Mutating a nanobody against glutaredoxin

Our target is a glutaredoxin from Gammaproteobacteria: MTEDSLVLYYREGCHLCEEMAALLFRGWPHLAERLSWRDVDSDAQWRERYGLKVPVLCLNDETICEYFADIERLSARFGAPANPL

Our starting nanobody, numbered sequentially rather than by an antibody scheme, is: AVQLQASGGGFVQPGGSLRLSCAASGFTSGRPFMGWFRQAPGKEREFVSSILTIIGYTNYADSVKGRFTISRDNSKNTVYLQMNSLRAEDTATYYCAKGNRAILTEDNVYWGQGTQVTVSS

The two are predicted to dock like this:
């Protein structure tokens, strides 16, 4: 097996994107360090698929969270957060 | 055109300080991590420090922790590297980089020009 693909689709100036990023770095720092950041406005396919949903956190093309962080789902998938949220 | 303009290099005595600046212009899409690499003659380029400009999250190479501080001014699209307690082994060409991951690597960054830092008594 190769390493999983973890991606955050975001937009510059997006307040919700900042909040999701801060939550990820606080709760799952090793996960957050592996994130690839993709600006939805830099690619037409990303804009079409994710542009109205940002921020979108994906693992191997499966959407884990969109718009707001889902702490329950993140915890179920990746374990309890390392720090209080 | 996209540019990363690095400045602030120079000559300094051991124990001295320098502040490097890197201003980004022409970028319309996100590479939200900015940072610094360095390369001494005859050595491979090595990571020094990075910052996620959106929220201020920072990383440092072990060799510079406690001596170097990276910071940002988002109103100017600029990051700074404050280098204190400089040593001869810090002598290198310092390169600014902008990328899309917390750990910047050659395959995920846009490179700026280098600025020379020389630490010599």
């Amino acid at each position: 097996m190769t390493e999983d693909s973890l991606v955050l689709y975001y937009r510059e100036g997006c307040h919700l994107c900042e909040e999701m990023a801060a939550l990820l770095f606080r709760g799952w720092p090793h996960l957050a360090e592996r994130l690839s950041w993709r600006d939805v406005d830099s690619d037409a396919q990303w804009r079409e698929r994710y542009g109205l949903k940002v921020p979108v956190l994906c693992l191997n093309d499966e959407t884990i969270c969109e718009y707001f962080a889902d702490i329950e789902r993140l915890s179920a998938r990746f374990g309890a957060p390392a720090n209080p949220l | 055109a996209v540019q990363l303009q690095a400045s602030g290099g120079g000559f300094v005595q051991p124990g001295g300080s320098l502040r490097l600046s890197c201003a980004a212009s022409g970028f319309t899409s996100g590479r939200p991590f900015m940072g610094w690499f360095r390369q001494a003659p005859g050595k491979e380029r090595e990571f020094v420090s990075s910052i996620l400009t959106i929220i201020g999250y920072t990383n440092y190479a072990d060799s510079v922790k406690g001596r170097f501080t990276i910071s940002r001014d988002n109103s100017k699209n600029t990051v700074y590297l404050q280098m204190n307690s400089l040593r001869a082994e810090d002598t290198a060409t310092y390169y600014c980089a902008k990328g899309n991951r917390a750990i910047l690597t050659e395959d995920n960054v846009y490179w700026g020009q280098g600025t020379q830092v020389t630490v010599s008594s």

Every structure and binding outcome here is a computed prediction, not a measurement.

1. We begin with p.Pro32Leu in the nanobody's CDR1 loop and p.Leu52Phe in CDR2. Pro32 rests against the target's Tyr10 and Trp37, and Leu52 against its Phe25 and Trp37. The result is a predicted loss, so we keep the starting design. The variant has no reliable placement on the target, and either mutation could be responsible.

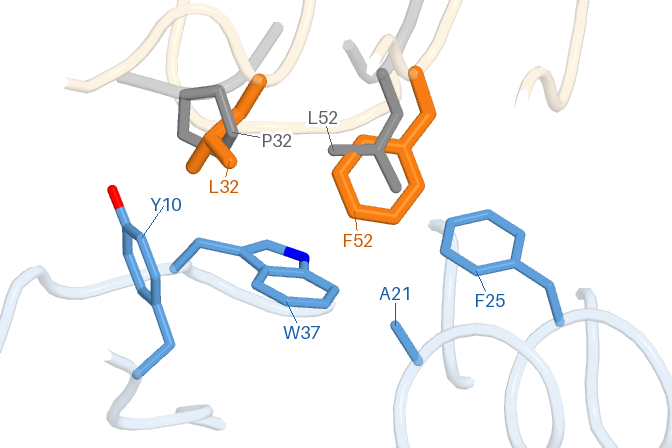
Here are p.Leu52Phe and p.Pro32Leu, with old side chains in gray, new ones in orange, and target Tyr10, Ala21, Phe25 and Trp37 in blue. These views use one predicted model apiece and draw its polar contacts as dashes; the text follows the consensus of the predictions, so the two can differ.

2. Now take p.Pro32Leu alone, replacing the ring that meets target Tyr10 and Trp37. This too gives a predicted loss, with no dependable binding geometry. Proline is compact and restrains the backbone, so leucine may fit these aromatic rings less well, loosen the loop, or both.

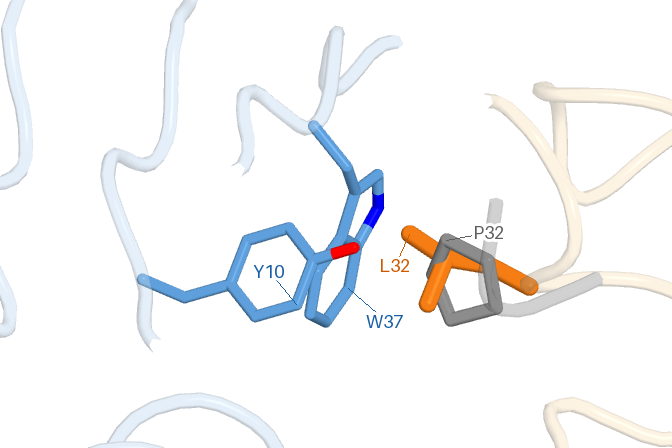
We see p.Pro32Leu beside target Tyr10 and Trp37.

3. Nearby in CDR1, p.Gly30Arg replaces a glycine whose backbone hydrogen-bonds to target Tyr10. We get a predicted loss against the starting design. Where the nanobody sits becomes uncertain, perhaps because arginine needs too much room or disfavors a backbone shape that glycine allows.

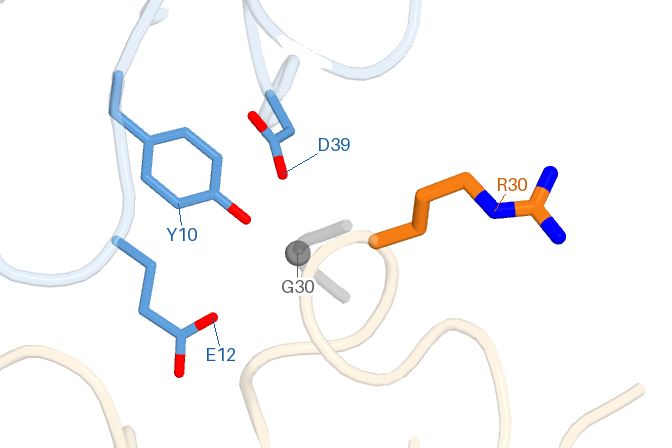
This is p.Gly30Arg with target Tyr10, Glu12 and Asp39.

4. In CDR2, p.Thr53Ser removes a methyl group from a residue with no consistent target contact. Predicted binding is essentially unchanged, and the starting design stays. Serine finds no partner either, which probably explains the tie, although the bond from binder Gly30 to target Tyr10 disappears.

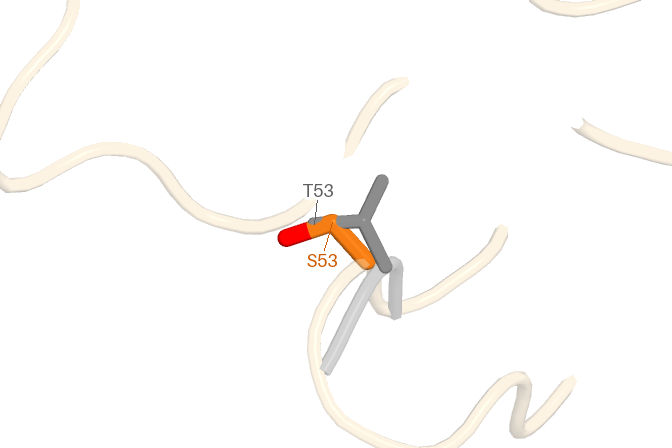
Around p.Thr53Ser, no target residue is near enough to draw.

5. This variant combines p.Pro32Asn, p.Phe33Tyr, p.Tyr57Arg and p.Asn100Pro across all three loops. Between them, Pro32, Phe33 and Tyr57 cover target Tyr10, Phe25 and Trp37, while Asn100 in CDR3 hydrogen-bonds to Trp37, backbone to backbone. A predicted loss follows, and we keep none of it. No trustworthy complex emerges. More polar side chains may suit the aromatic patch poorly, and proline may disturb the backbone pairing, but we cannot separate these effects.

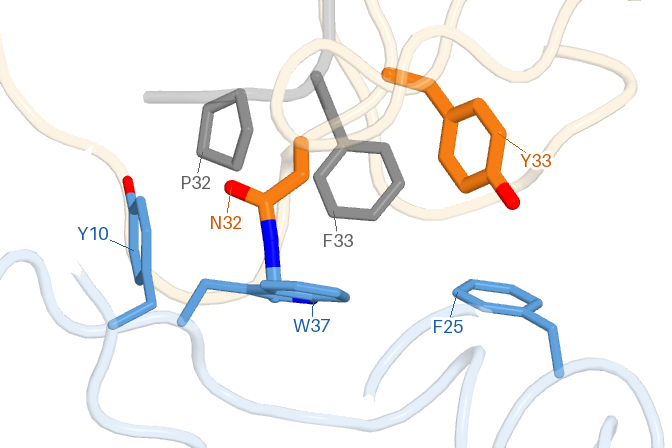
The view shows p.Phe33Tyr and p.Pro32Asn with target Tyr10, Phe25 and Trp37.

6. Next come p.Ile54Leu in CDR2 and p.Ile103Tyr in CDR3. Ile54 leans on target Trp37, while Ile103 has no regular partner. The pair brings a predicted gain and becomes the best design so far. Leu54 reaches target Glu18 as well as Trp37, and Tyr103 lies against target Glu33, though binder Gly30 loses its bond to target Tyr10. Leucine's shifted branch and tyrosine's longer reach plausibly widen the interface.

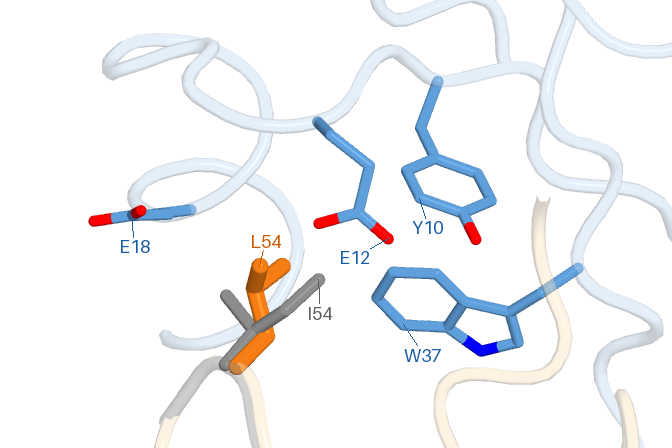
Here p.Ile54Leu appears among target Tyr10, Glu12, Glu18 and Trp37.

7. Now p.Arg31Ala and p.Phe33Tyr in CDR1 accompany two reversions, p.Leu54Ile and p.Tyr103Ile. On the target, Arg31 grazes Tyr10, Phe33 meets Phe25 and Trp37, Leu54 meets Glu18 and Trp37, and Tyr103 meets Glu33. The outcome is a predicted loss, so variant 6 stands. Ala31 still grazes Tyr10 and Ile54 remains well packed, but Tyr33 only skims its aromatic partners and Ile103 lets go of Glu33. Either weakened contact could contribute.

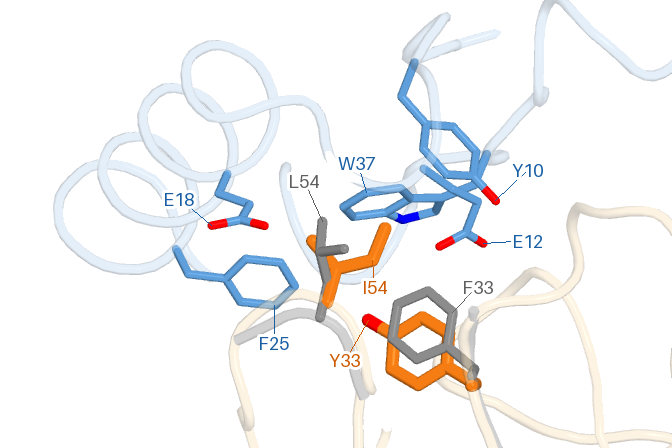
Target Tyr10, Glu12, Glu18, Phe25 and Trp37 are drawn with p.Leu54Ile and p.Phe33Tyr.

8. With p.Ile55Val, we trim one carbon from a CDR2 side chain lying against the target's helical residues Glu18, Ala21 and Ala22. That produces a predicted loss, and isoleucine stays. Valine retains only Glu18, suggesting that it is too short to reach the small alanine side chains.

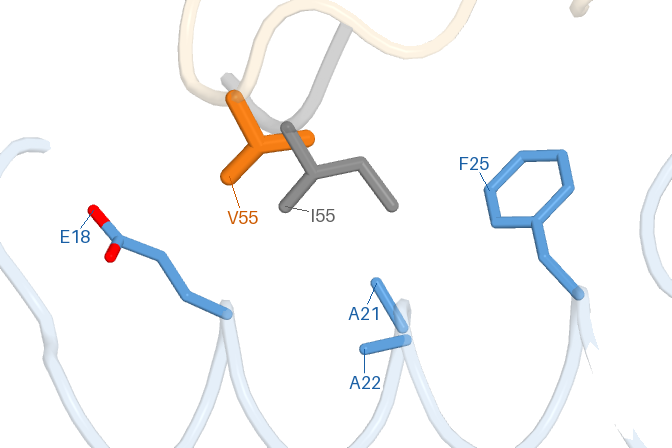
We see p.Ile55Val facing target Glu18, Ala21, Ala22 and Phe25.

9. Consider p.Phe33Gly, p.Tyr57Met, p.Arg101Trp and p.Tyr103Lys together. Phe33 contacts target Phe25 and Trp37, and Tyr57 shares Phe25; in CDR3, Arg101 touches target Ser36 and Tyr103 touches target Glu33. The predicted loss relative to variant 6 is large. The nanobody cannot be placed with confidence. Removing three aromatic rings from the interface is a plausible cause, although the bulky new tryptophan could also interfere.

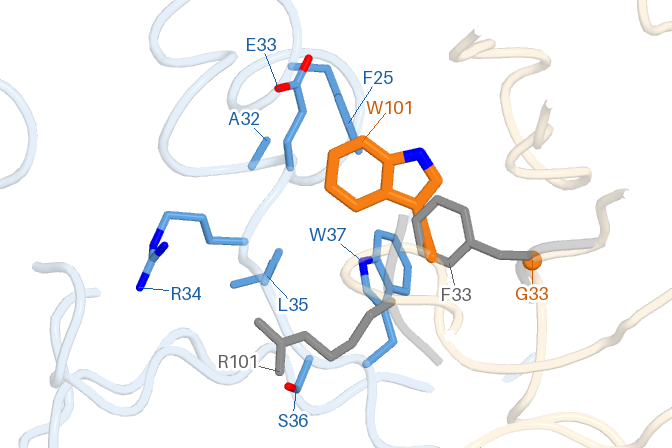
Overlaid on the earlier design's pose, p.Arg101Trp and p.Phe33Gly appear with target Phe25 and the stretch from Ala32 to Trp37.

10. Here p.Arg31Leu joins three CDR2 mutations, p.Leu52Phe, p.Thr53Lys and p.Gly56Asp. Arg31 brushes target Tyr10, Leu52 sits against target Phe25 and Trp37, and Thr53 and Gly56 make no lasting contact. We obtain a predicted gain, and all four enter the best design so far. Lys53 forms a salt bridge with target Glu12, Phe52 presents a ring to Phe25 and Trp37, and Leu31 and Asp56 remain peripheral. Elsewhere, binder Tyr103 gains a backbone hydrogen bond with target Glu33, while binder Leu54 leaves target Glu18. Charge pairing and aromatic packing are likely contributors, though neither is tested alone.

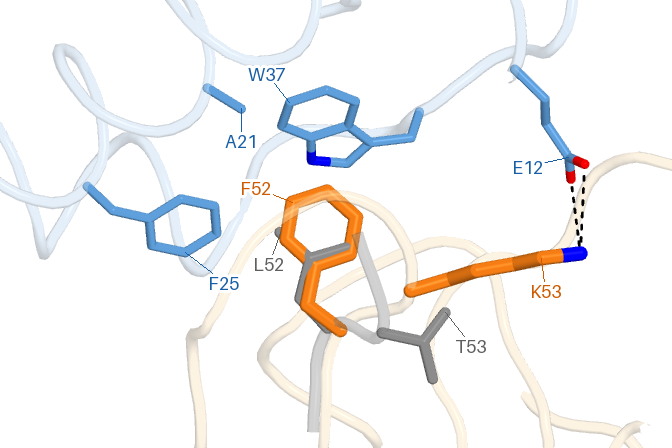
These are p.Leu52Phe and p.Thr53Lys with target Glu12, Ala21, Phe25 and Trp37.

11. On that background come p.Pro32Leu, p.Leu54Ile, p.Asn100Gly and p.Ala102Leu. Pro32 and Leu54 both contact target Tyr10 and Trp37. In CDR3, Asn100 pairs with the backbone of Trp37, while Ala102 nestles against target Phe25 and Glu33 and bonds to the latter's backbone. A large predicted loss leaves variant 10 in place. There is no reliable pose to inspect. The proline mutation is a suspect, given variant 2, and the CDR3 mutations may also unsettle the backbone bonds.

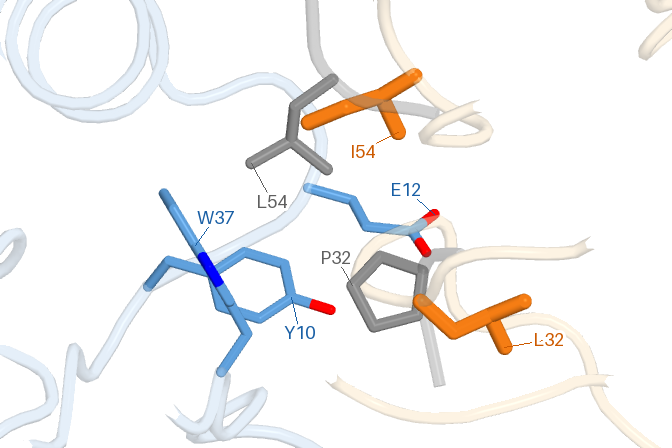
With the variant superposed on the earlier design's pose, p.Leu54Ile and p.Pro32Leu appear near target Tyr10, Glu12 and Trp37.

12. The single mutation p.Arg101Gly removes the side chain of a CDR3 residue that hydrogen-bonds to target Ser36. It comes out as a predicted loss and is dropped. Gly101 only brushes target Glu33. Binder Asn100 gains contact with target Trp37, but binder Phe33 and Leu54 lose theirs, and binder Pro32 leaves target Tyr10. Glycine's flexibility may let the wider interface shift.

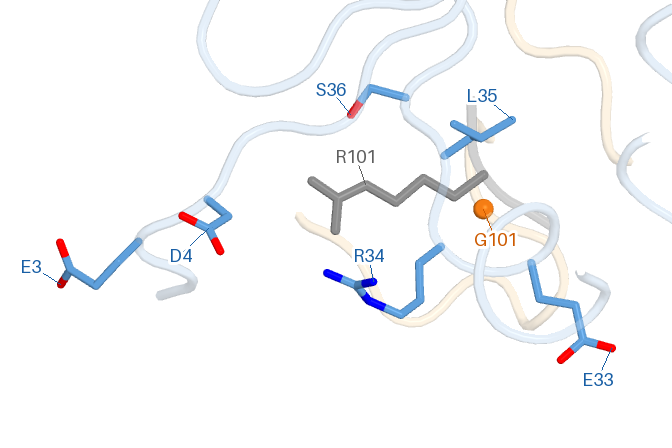
Here is p.Arg101Gly near target Glu33, Arg34, Leu35 and Ser36.

13. At the same position, p.Arg101Asn puts a short, neutral amide in place of the arginine bonded to target Ser36. This yields a predicted gain and a new best design so far. Asn101 only lightly touches target Leu35 and Ser36, so arginine's hydrogen bond appears dispensable. Binder Tyr103 trades its backbone pairing with target Glu33 for another hydrogen bond to that residue, and binder Phe33 and Ala102 leave target Phe25. These contacts do not clearly explain the gain; asparagine may support the loop's shape without arginine's bulk or glycine's freedom.

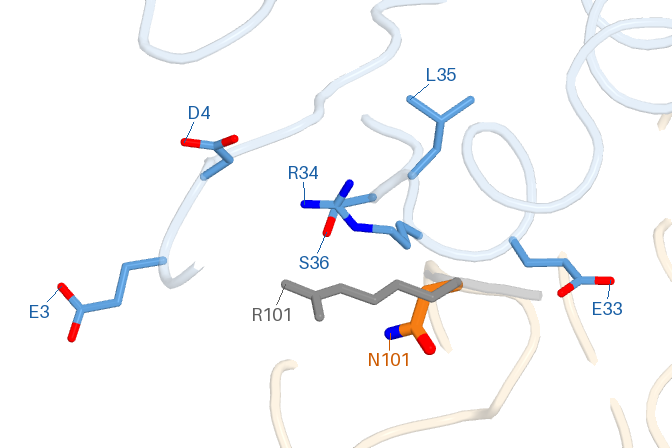
The view shows p.Arg101Asn with target Glu33, Arg34, Leu35 and Ser36.

14. We turn to p.Ser29Gly, p.Phe52Leu, p.Tyr57Asn and p.Tyr103Arg. Ser29 in CDR1 hydrogen-bonds to target Asp39, and Phe52 contacts target Phe25 and Trp37. Both tyrosines hydrogen-bond to target Glu33, with Tyr57 also resting on Phe25. Together the mutations give a predicted loss, so we stay with variant 13. Leu52 and Asn57 keep their aromatic neighbors, but those hydrogen bonds vanish, and Arg103 scarcely meets Glu33 despite its complementary charge. The missing polar contacts offer a reasonable explanation.

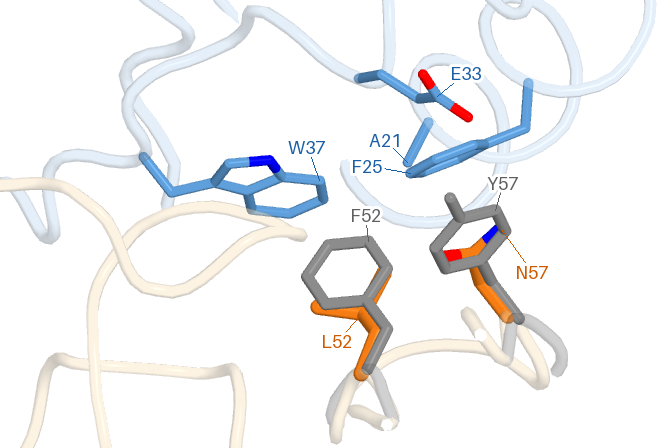
We see p.Phe52Leu and p.Tyr57Asn with target Ala21, Phe25, Glu33 and Trp37.

15. With p.Ile55Phe, a ring replaces the branched side chain that now lies along target Glu18, Ala21, Ala22 and Phe25. The predicted loss is large, and we retain isoleucine. Phe55 keeps Glu18 and Ala21 but exchanges Ala22 and Phe25 for target Trp37. Meanwhile, binder Phe52, Lys53 and Leu54 lose their packing against target Phe25, Glu12 and Trp37, respectively. The ring seems too bulky to fit without displacing its CDR2 neighbors.

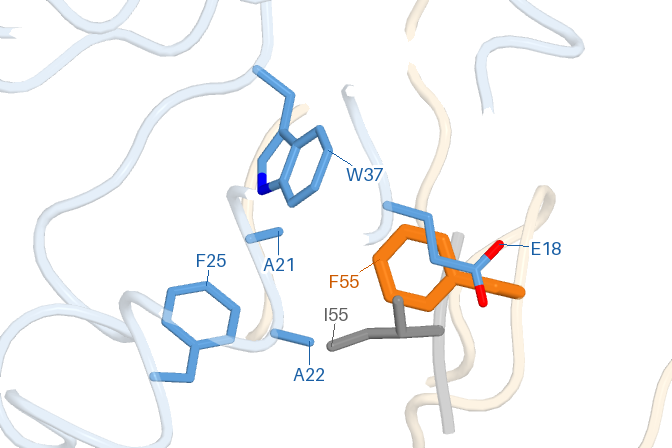
This is p.Ile55Phe beside target Glu18, Ala21, Ala22, Phe25 and Trp37.

16. Also in CDR2, we have p.Leu54Trp with p.Tyr57Thr. Leu54 touches target Tyr10 and Trp37, while Tyr57 rests on target Phe25 and bonds to target Glu33. This variant shows a large predicted loss and is set aside. Trp54 adds target Cys17 and Glu18 to its contacts, but Thr57 lacks the Glu33 bond, and binder Ile55 comes away from target Glu18 and Ala21. Crowding by tryptophan, the missing hydrogen bond, or both may be responsible.

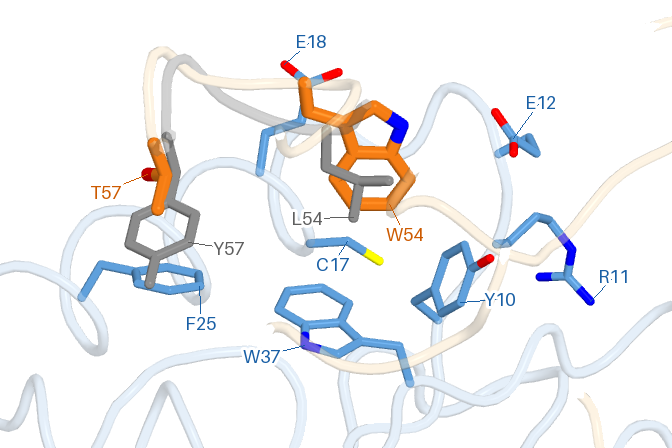
Here p.Leu54Trp and p.Tyr57Thr appear with target residues including Tyr10, Cys17, Glu18, Phe25 and Trp37.

The overall best is variant 13, a large predicted gain over the start with a confidently modelled interface. It carries p.Arg31Leu, p.Leu52Phe, p.Thr53Lys, p.Ile54Leu, p.Gly56Asp, p.Arg101Asn and p.Ile103Tyr.

Its sequence is: AVQLQASGGGFVQPGGSLRLSCAASGFTSGLPFMGWFRQAPGKEREFVSSIFKLIDYTNYADSVKGRFTISRDNSKNTVYLQMNSLRAEDTATYYCAKGNNAYLTEDNVYWGQGTQVTVSS

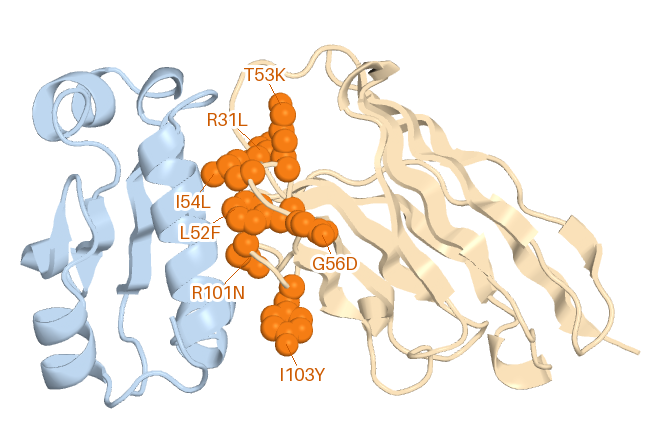
The whole final complex shows the target in pale blue and the nanobody in pale orange, with side chains that differ from the start as orange spheres.

So what does this target want? The predictions favor closely fitted nonpolar cover for its Tyr10, Phe25 and Trp37, supplied by binder Pro32, Phe33, Phe52, Leu54 and Tyr57. Against the target helix, they prefer isoleucine at binder position 55 to both the smaller valine and the larger phenylalanine.

Around that core, the favored design gives acidic target residues a partner: binder Lys53 for Glu12, Ser29 for Asp39, and Tyr57 and Tyr103 for Glu33, although these choices are tested only in combinations. It also pairs the backbone of binder Asn100 with target Trp37, and at binder position 101, asparagine fares better than arginine or glycine.

The predictions argue against arginine at binder position 30, leucine at 32, stripping aromatic rings from the interface, and bulky rings at 55 and possibly 54. A larger side chain can reach new partners while costing its neighbors theirs.